# Side-chain changes in a minibinder against a type I restriction specificity protein

The target is a type I restriction modification DNA specificity domain-containing protein from Pseudomonadota.

Target sequence: MKMTLATIAEVRMGYSFRSRLEADAQGDVAVIQMKDIDDANLLHPEGLVRVQMPDLKDRHLVQAGDLLFRSRGATNSAALVGDGLGRAVLAAPMLLIRPQTEVVEPAYLQWFINHPSTQATLAGQAAGTAVKMIGKGVLHHLKVVLPPLEKQRRIVEVAQLALREAALLEELRGRRKALLEGILLRSAEETR

Starting minibinder sequence: SNIDYEAFDYEKLMWAAEFLMEQAEEYRDQSPKSGKAKKELKEFAERLKKAFKKALKKYKKMPQSEEVEDNINQLKHHIEGFNELLAELDQ

Predicted starting complex, target first:
């Protein structure tokens, strides 16, 4: 079954700051910026800039299960907010996607958005603009393939195992390359 | 150069404000500071301020909701930031 993203999630702009963030180690709120999400779409909570935002309302805070969407840049991927983040706000220009967890698993939605077919669709929509940005309107109309929750969970489980396997294979490839390079250098150093 | 910011919807206005802030930081980091960059930055800020004021009037007339209230507050917030930047550039 296909559903538009608008029917299964809320999409909001991140908070737009009017000036450079004034870092305060004693600040009551962490600010999540695009630089805080790595190329593997993992949020790194250590090192988040903290600020004082005394007038911030709870509805502005990120929650576990939210997706943080890259509205511009080389990719238009999403990071998943996990447990233990504390009080944090998402900075513009990123978009916050809050799934209706009764019908869609957050990790499934992250997987679907980051899937190459979805990324190709989003890239096609960004190419029609002078600035390669994806707005709320594009996300609202995104068609999401939505199987029952149990199947969503199985898809996520397999996808996560595949990502772990790929990471281990890359590590192995790197170690084998380094070993061969060392053997070849030692061979070059030998007189016989 | 001939971008009609007054035709931008709310989201594009926020994108333009983010870009202005990036340009302002680049200017502040210059040594020596470029007179051309200063003039362009001032003109950009003045044009955005006008567009933000127009959008603010539009949103104040809409049926009120939490989203409209948040948008009004963000528009006001940025207008204040534009005024601060323009005052900085006039020094």
């Amino acid at each position: 079954m296909k559903m538009t993203l608008a029917t299964i999630a809320e999409v909001r702009m991140g908070y737009s700051f009017r000036s450079r963030l004034e870092a305060d180690a004693q600040g009551d709120v962490a600010v999540i910026q695009m630089k805080d999400i790595d190329d593997a779409n993992l949020l790194h909570p250590e090192g988040l800039v903290r600020v004082q935002m005394p007038d911030l309302k709870d509805r502005h805070l990120v929650q576990a299960g939210d997706l943080l969407f890259r509205s511009r840049g080389a990719t238009n991927s999403a990071a998943l907010v996990g447990d233990g983040l504390g009080r944090a706000v998402l900075a513009a220009p990123m978009l916050l996607i809050r799934p209706q967890t009764e019908v869609v698993e957050p990790a499934y939605l992250q997987w679907f958005i980051n899937h190459p077919s979805t990324q190709a669709t989003l890239a096609g929509q960004a190419a029609g603009t002078a600035v390669k940005m994806i707005g709320k309107g594009v996300l609202h109309h995104l068609k999401v393939v939505l199987p029952p929750l149990e199947k969503q969970r199985r898809i996520v489980e397999v996808a996560q195992l595949a990502l772990r396997e790929a990471a281990l294979l890359e590590e192995l490839r790197g170690r084998r390359k380094a070993l061969l390079e060392g053997i070849l250098l030692r061979s070059a150093e030998e007189t016989r | 150069s001939n971008i009609d910011y007054e035709a931008f919807d709310y989201e594009k206005l926020m994108w333009a404000a983010e870009f202005l802030m990036e340009q302002a930081e680049e200017y502040r980091d210059q040594s020596p500071k470029s007179g051309k960059a200063k003039k362009e930055l001032k003109e950009f800020a003045e044009r955005l301020k006008k567009a933000f004021k127009k959008a603010l009037k539009k949103y104040k007339k809409m049926p009120q909701s939490e989203e409209v209230e948040d948008n009004i507050n963000q528009l006001k917030h940025h207008i204040e930031g534009f005024n601060e930047l323009l005052a900085e550039l006039d020094q």

All structures and binding effects described here are computed, and none has been measured.

## Trial 1: Glu11Trp

Glu11, in the binder's first helix, lies against the target's Met13, Gly135 and Lys136 and hydrogen bonds to the Lys136 backbone. With tryptophan in its place, predicted affinity falls sharply, and the starting design is retained.

The model finds no reliable bound arrangement for this variant. The lost hydrogen bond and the bulk of the indole ring are both possible causes.

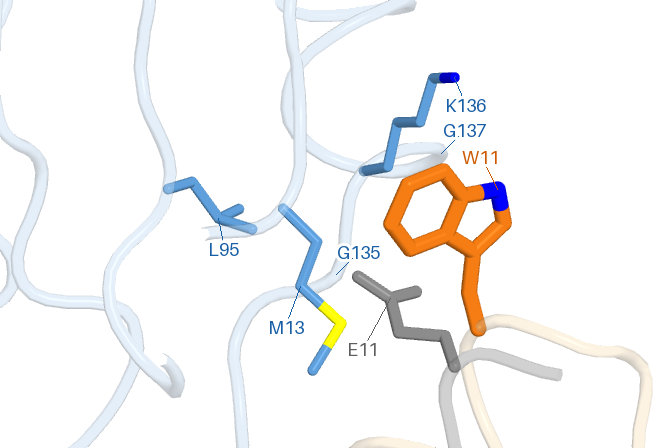
Glu11Trp, with the old side chain in gray, the new one in orange and target residues, including Met13, Gly135 and Lys136, in blue. These views use one predicted model apiece and draw its polar contacts as dashes; some don't hold up in repeat predictions, and the text doesn't count them.

## Trial 2: Glu11Leu

The same glutamate, with its bond to the target's Lys136 backbone, now becomes leucine. This variant is predicted to bind far worse than the starting design, so Glu11 stays.

Again the bound arrangement is uncertain. Leucine is close to glutamate in size, so bulk alone is a poor explanation. Neither replacement side chain can accept a hydrogen bond, which suggests that the backbone bond helps to anchor the binder.

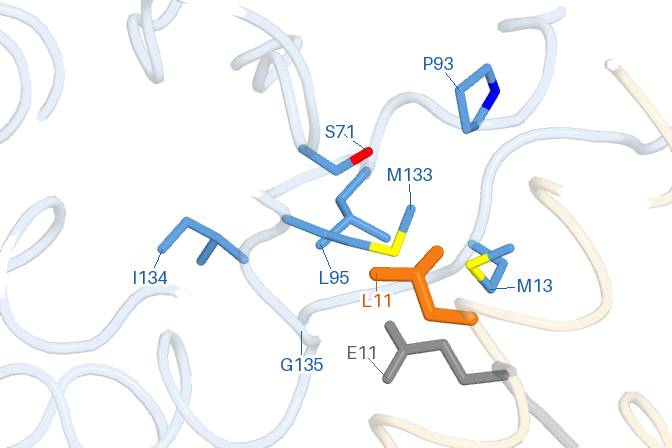
Glu11Leu, shown with target residues including Met13, Ile134 and Gly135.

## Trial 3: Glu66Asp

In the binder's third helix, Glu66 rests against the target's Arg59 and forms a salt bridge with it. Shortening it to aspartate is expected to enhance affinity, and the variant becomes the best design so far.

Asp66 keeps both interactions, while the binder's Trp15 loses contact with the target's Ile134. The contacts do not explain the gain, although a shorter side chain may give up less freedom of motion in forming the same bridge.

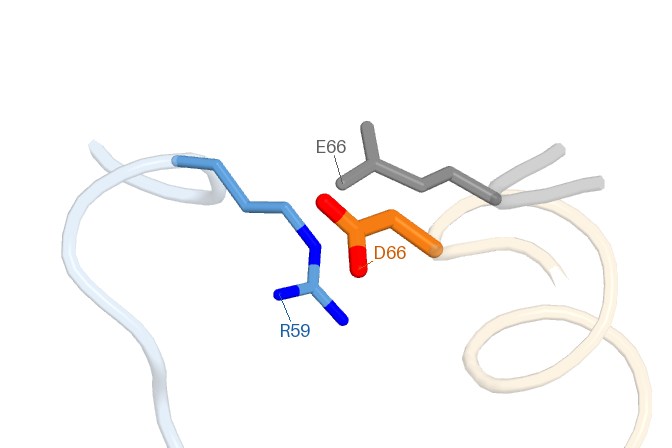
Glu66Asp beside the target's Arg59.

## Trial 4: Glu22Asp

The same shortening is applied to the binder's Glu22, which pairs with the target's Arg72. By the model, the result is less likely to bind than the best design so far, and Glu22 is kept.

Asp22 still bridges to Arg72. The binder's Trp15 regains the target's Ile134, but its Tyr10 parts from the target's Met13. Reaching the arginine with a shorter side chain may shift the first helix at a cost to packing elsewhere.

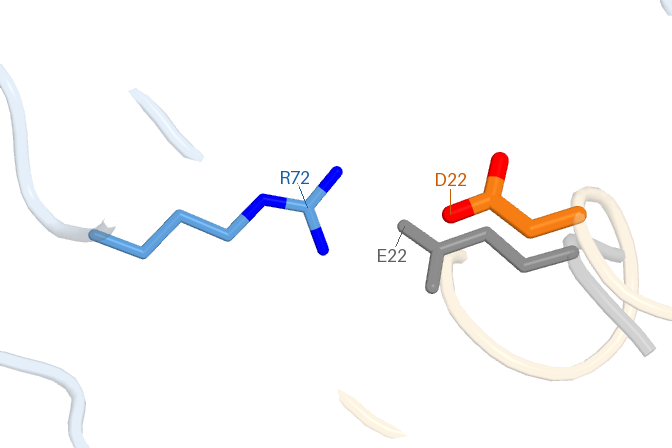
Glu22Asp beside the target's Arg72.

## Trial 5: Glu25Asn

The binder's Glu25, salt-bridged to the target's Arg20, becomes a neutral asparagine. Predicted affinity rises, and the change is carried forward with Glu66Asp.

Asn25 lies against Arg20, and the binder's Asp29, one helical turn along, takes over the salt bridge. The arginine thus keeps a charged partner, possibly a better placed one, and the helix may also benefit from less repulsion between neighbouring acids.

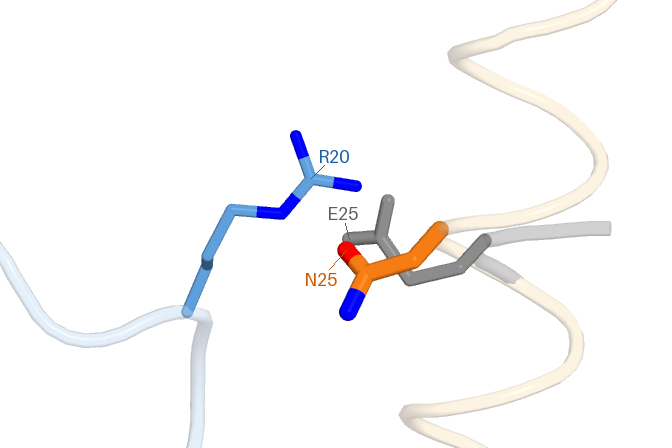
Glu25Asn beside the target's Arg20.

## Trial 6: Glu22Pro

Proline replaces the binder's Glu22, the partner of the target's Arg72. The variant is predicted to bind worse than the best design so far and is set aside.

Pro22 makes no lasting contact with the target, although the binder's Trp15 again reaches Ile134. The missing salt bridge is a likely cost, and proline, lacking a backbone amide hydrogen, may also distort the helix. Taken with Glu22Asp, this suggests that both charge and reach matter here.

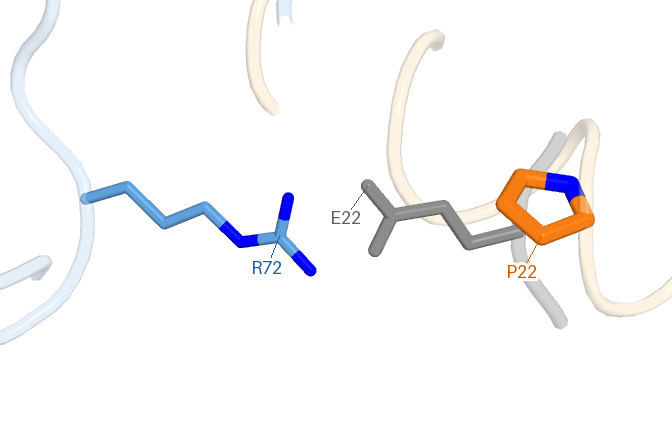
Glu22Pro, shown with the target's Arg72.

## Trial 7: Met21Val

The binder's Met21, which sits against Arg18 and Ser19 in a target loop, becomes valine. By the model, this design is more likely to bind, making Met21Val/Glu25Asn/Glu66Asp the best design so far.

Val21 touches the same two residues, and the binder's Gln74 loses a hydrogen bond to the target's Tyr15, so the contacts offer no clear reason. Perhaps a compact side chain fits this loop more readily than a long, flexible one.

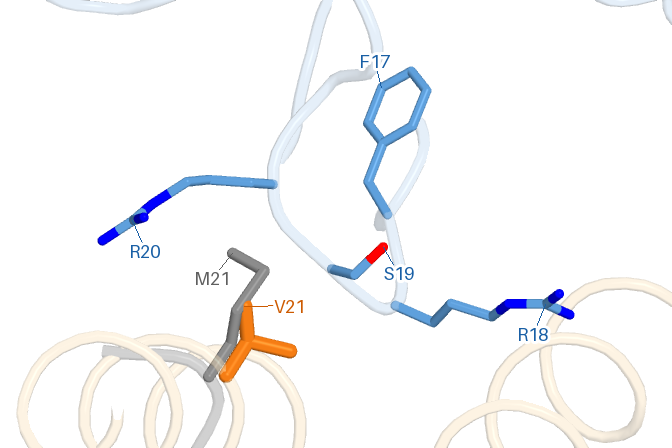
Met21Val alongside target residues Phe17, Arg18, Ser19 and Arg20.

## Trial 8: His78Asn

The binder's His78 hydrogen bonds to both the backbone and the side chain of the target's Ser16, and nestles against Ser16 and Arg18. Exchanging it for asparagine is expected to reduce affinity greatly, so histidine stays.

Asn78 retains only the bond to the serine side chain. Next door, the binder's His77 loses its contact with the target's Phe17 and its bond to the Arg18 backbone. Although the binder's Trp15 recovers its Ile134 contact, the His78 ring appears necessary to seat the third helix against this loop.

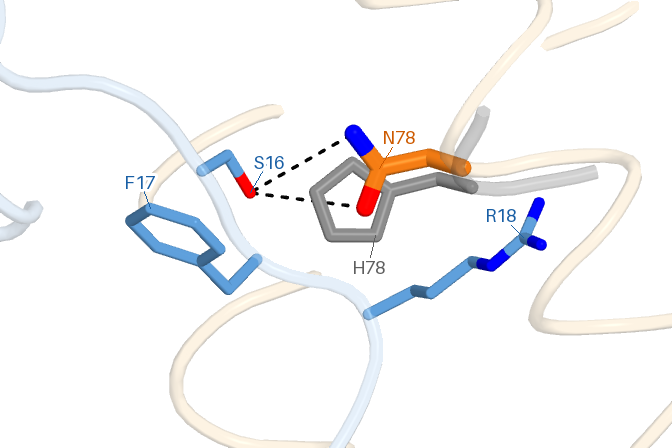
His78Asn with the target's Ser16, Phe17 and Arg18.

## Trial 9: Glu18Lys

The binder's Glu18 hydrogen bonds to the target's Ser16 and touches Ala92. When lysine reverses its charge, predicted affinity falls, and the change is dropped.

Lys18 touches the target's Pro93 instead, and the binder's Met14 and Trp15 rearrange their packing. The binder also loses the Glu22 salt bridge to Arg72 and the Asp70 hydrogen bond to His60. A positive charge near this arginine-rich surface may push the binder out of position.

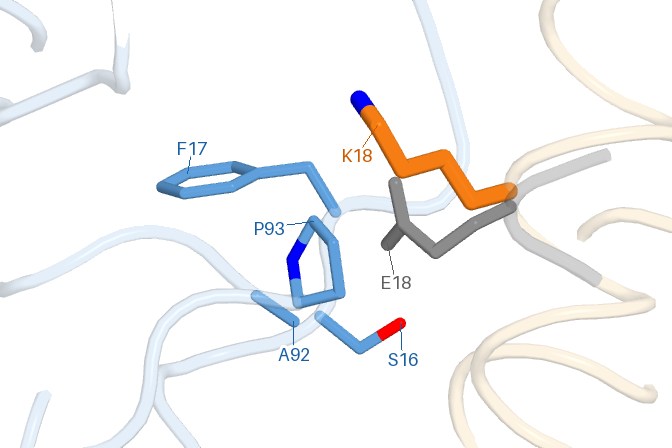
Glu18Lys with the target's Ser16, Phe17, Ala92 and Pro93.

## Trial 10: Asp70Thr

The binder's Asp70 forms a salt bridge with the target's Arg59, and both touches and hydrogen bonds to His60. With threonine here, the design is predicted to bind far worse, and aspartate is retained.

Thr70 lies against both residues but makes neither polar interaction. The binder's Asp66 and Glu69 also lose their bridges to Arg59. Asp70 probably holds the arginine where the other acids can reach it, which would explain so large an effect.

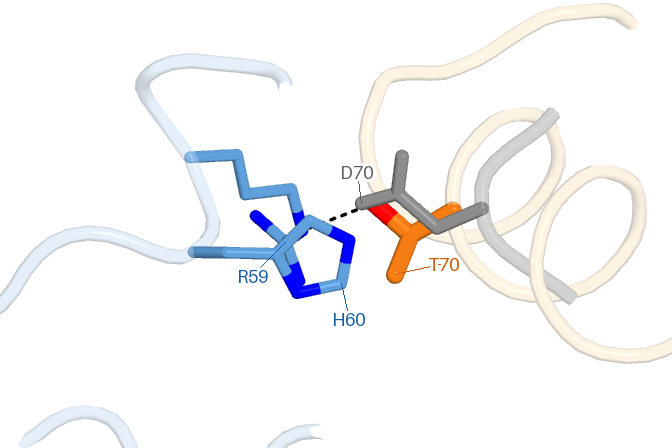
Asp70Thr beside the target's Arg59 and His60.

## Trial 11: Asp66Ala

The binder's Asp66, another partner of the target's Arg59, is trimmed to alanine. Predicted affinity falls relative to the best design so far, which keeps Asp66.

Ala66 still touches Arg59 but cannot form a salt bridge. Since alanine generally suits helices, the missing charge is the likelier cause.

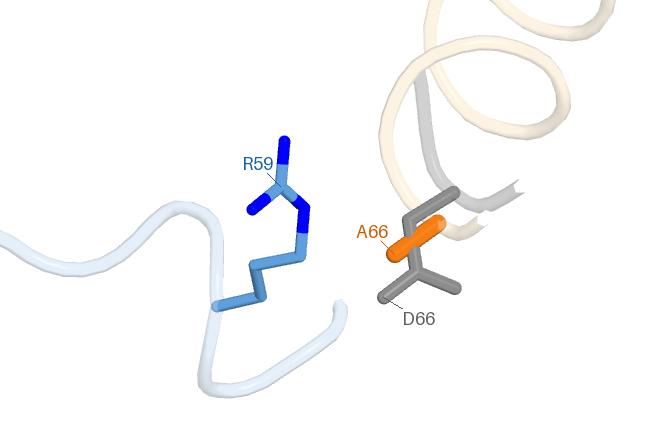
Asp66Ala beside the target's Arg59.

## Trial 12: Glu69Tyr

Tyrosine replaces the binder's Glu69, which bridges to the target's Lys57 and Arg59. The change is expected to reduce affinity and is not adopted.

Tyr69 only grazes these residues, and the binder's His77 loses contact with the target's Tyr15. A neutral ring seems a poor substitute for a carboxylate between two positive side chains.

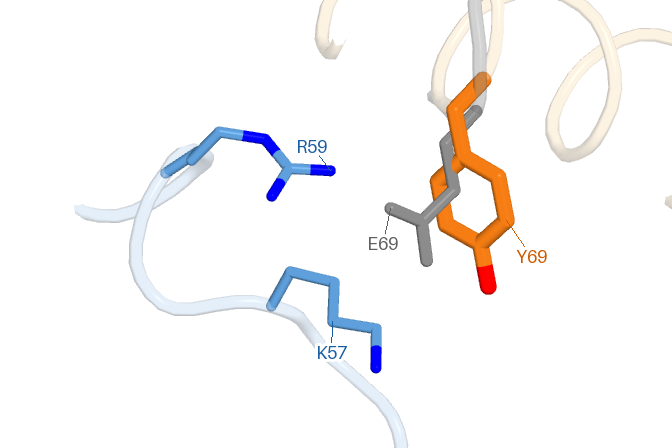
Glu69Tyr with the target's Lys57 and Arg59.

## Trial 13: His77Glu

The binder's His77 contacts the target's Tyr15, Phe17 and Arg18 and hydrogen bonds to the Arg18 backbone. With glutamate here, predicted affinity is about the same, and the best design so far keeps histidine.

Glu77 trades these contacts for a salt bridge with Arg18. The two ways of engaging the loop appear to be of similar value.

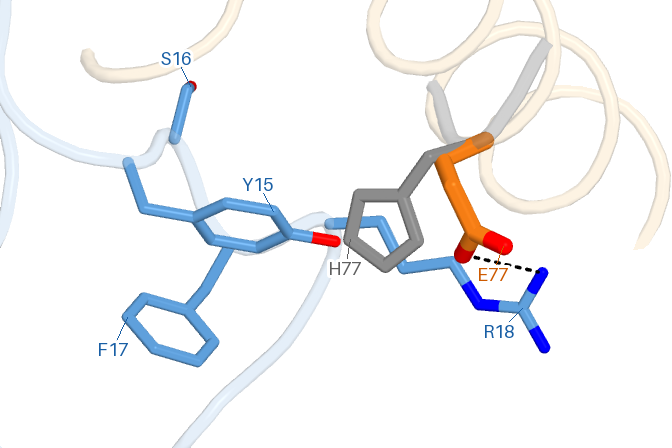
His77Glu alongside the target's Tyr15, Ser16, Phe17 and Arg18.

## Trial 14: Trp15Phe

The binder's Trp15, resting on the target's Met133 and Gly135, becomes phenylalanine. The model makes this variant less likely to bind, so tryptophan remains.

Phe15 keeps Met133 and picks up the target's Met13 and Pro93, but leaves Gly135. The broader indole may cover this surface better, even though the smaller ring finds new neighbours.

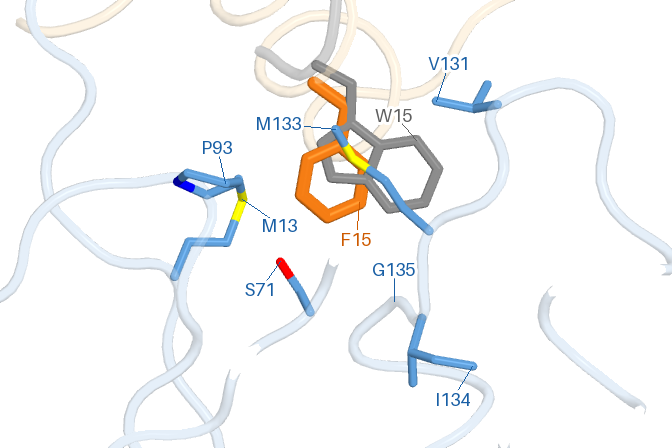
Trp15Phe among target residues including Met13, Pro93, Met133 and Gly135.

## Trial 15: Glu18Ile

The binder's Glu18, with its bond to the target's Ser16 and its contact with Ala92, now becomes isoleucine. The variant is predicted to bind about as well as the best design so far, which is retained.

Ile18 sits against the target's Ala92 and Pro93, while the binder's Glu11 loses its packing against Lys136. Added nonpolar contact plausibly offsets the lost Ser16 bond.

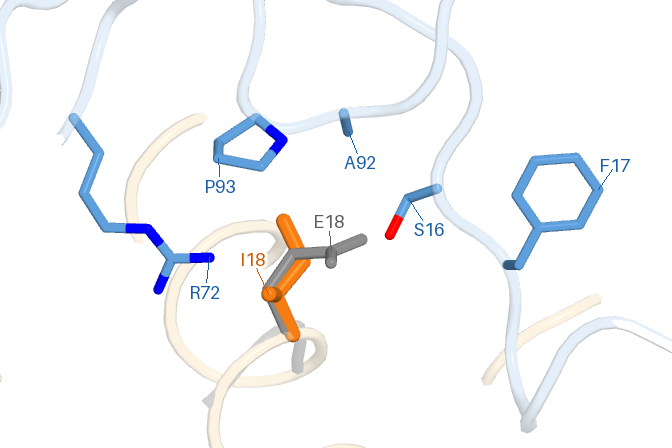
Glu18Ile with target residues including Ser16, Ala92 and Pro93.

## Trial 16: Glu18Val

The smaller valine replaces the same glutamate beside the target's Ser16 and Ala92. Predicted affinity is essentially unchanged, and Glu18 stays.

Val18 also touches Ala92 and Pro93. Both branched residues do without the Ser16 bond, so lysine's penalty probably comes from its charge or length.

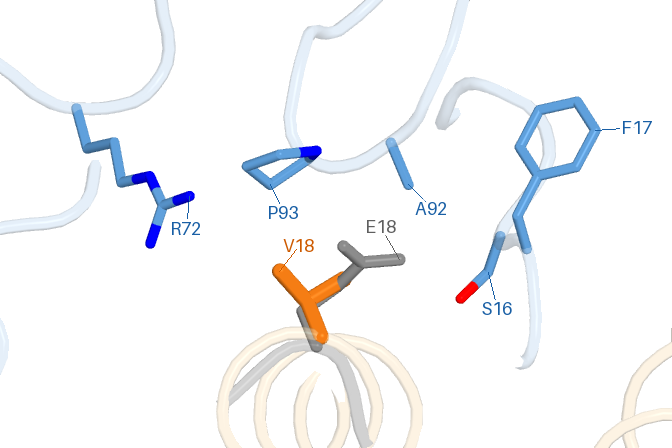
Glu18Val with target residues including Ser16, Ala92 and Pro93.

## Met21Val/Glu25Asn/Glu66Asp

The best design overall carries these three changes and is predicted to bind far better than the starting design, with a confidently modelled interface.

Final sequence: SNIDYEAFDYEKLMWAAEFLVEQANEYRDQSPKSGKAKKELKEFAERLKKAFKKALKKYKKMPQSDEVEDNINQLKHHIEGFNELLAELDQ

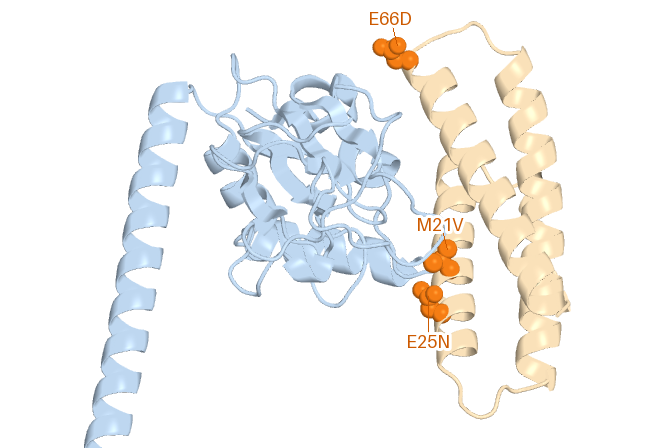
The final complex, with the target in pale blue, the binder in pale orange and the Met21Val/Glu25Asn/Glu66Asp side chains as orange spheres.

The predictions favor an acidic binder with well-placed hydrogen bonds to the target's backbone. Three binder positions are especially sensitive: Glu11 at the Lys136 backbone, His78 at Ser16, and Asp70 at Arg59 and His60. Asp66 and Glu69 complete the acidic cluster around the target's Arg59 and Lys57. The preferred length of an acid depends on its site, with aspartate favored at 66 and glutamate at 22, opposite the target's Arg72.

Elsewhere on the binder, the model prefers a broad tryptophan at 15, a compact valine at 21 and a neutral asparagine at 25, with Asp29 pairing with the target's Arg20. Position 18 accepts glutamate, isoleucine or valine, and position 77 histidine or glutamate. The predictions argue against hydrophobic residues at 11, lysine at 18, proline at 22, smaller side chains at 15 and 78, and loss of the negative charge at 66, 69 or 70.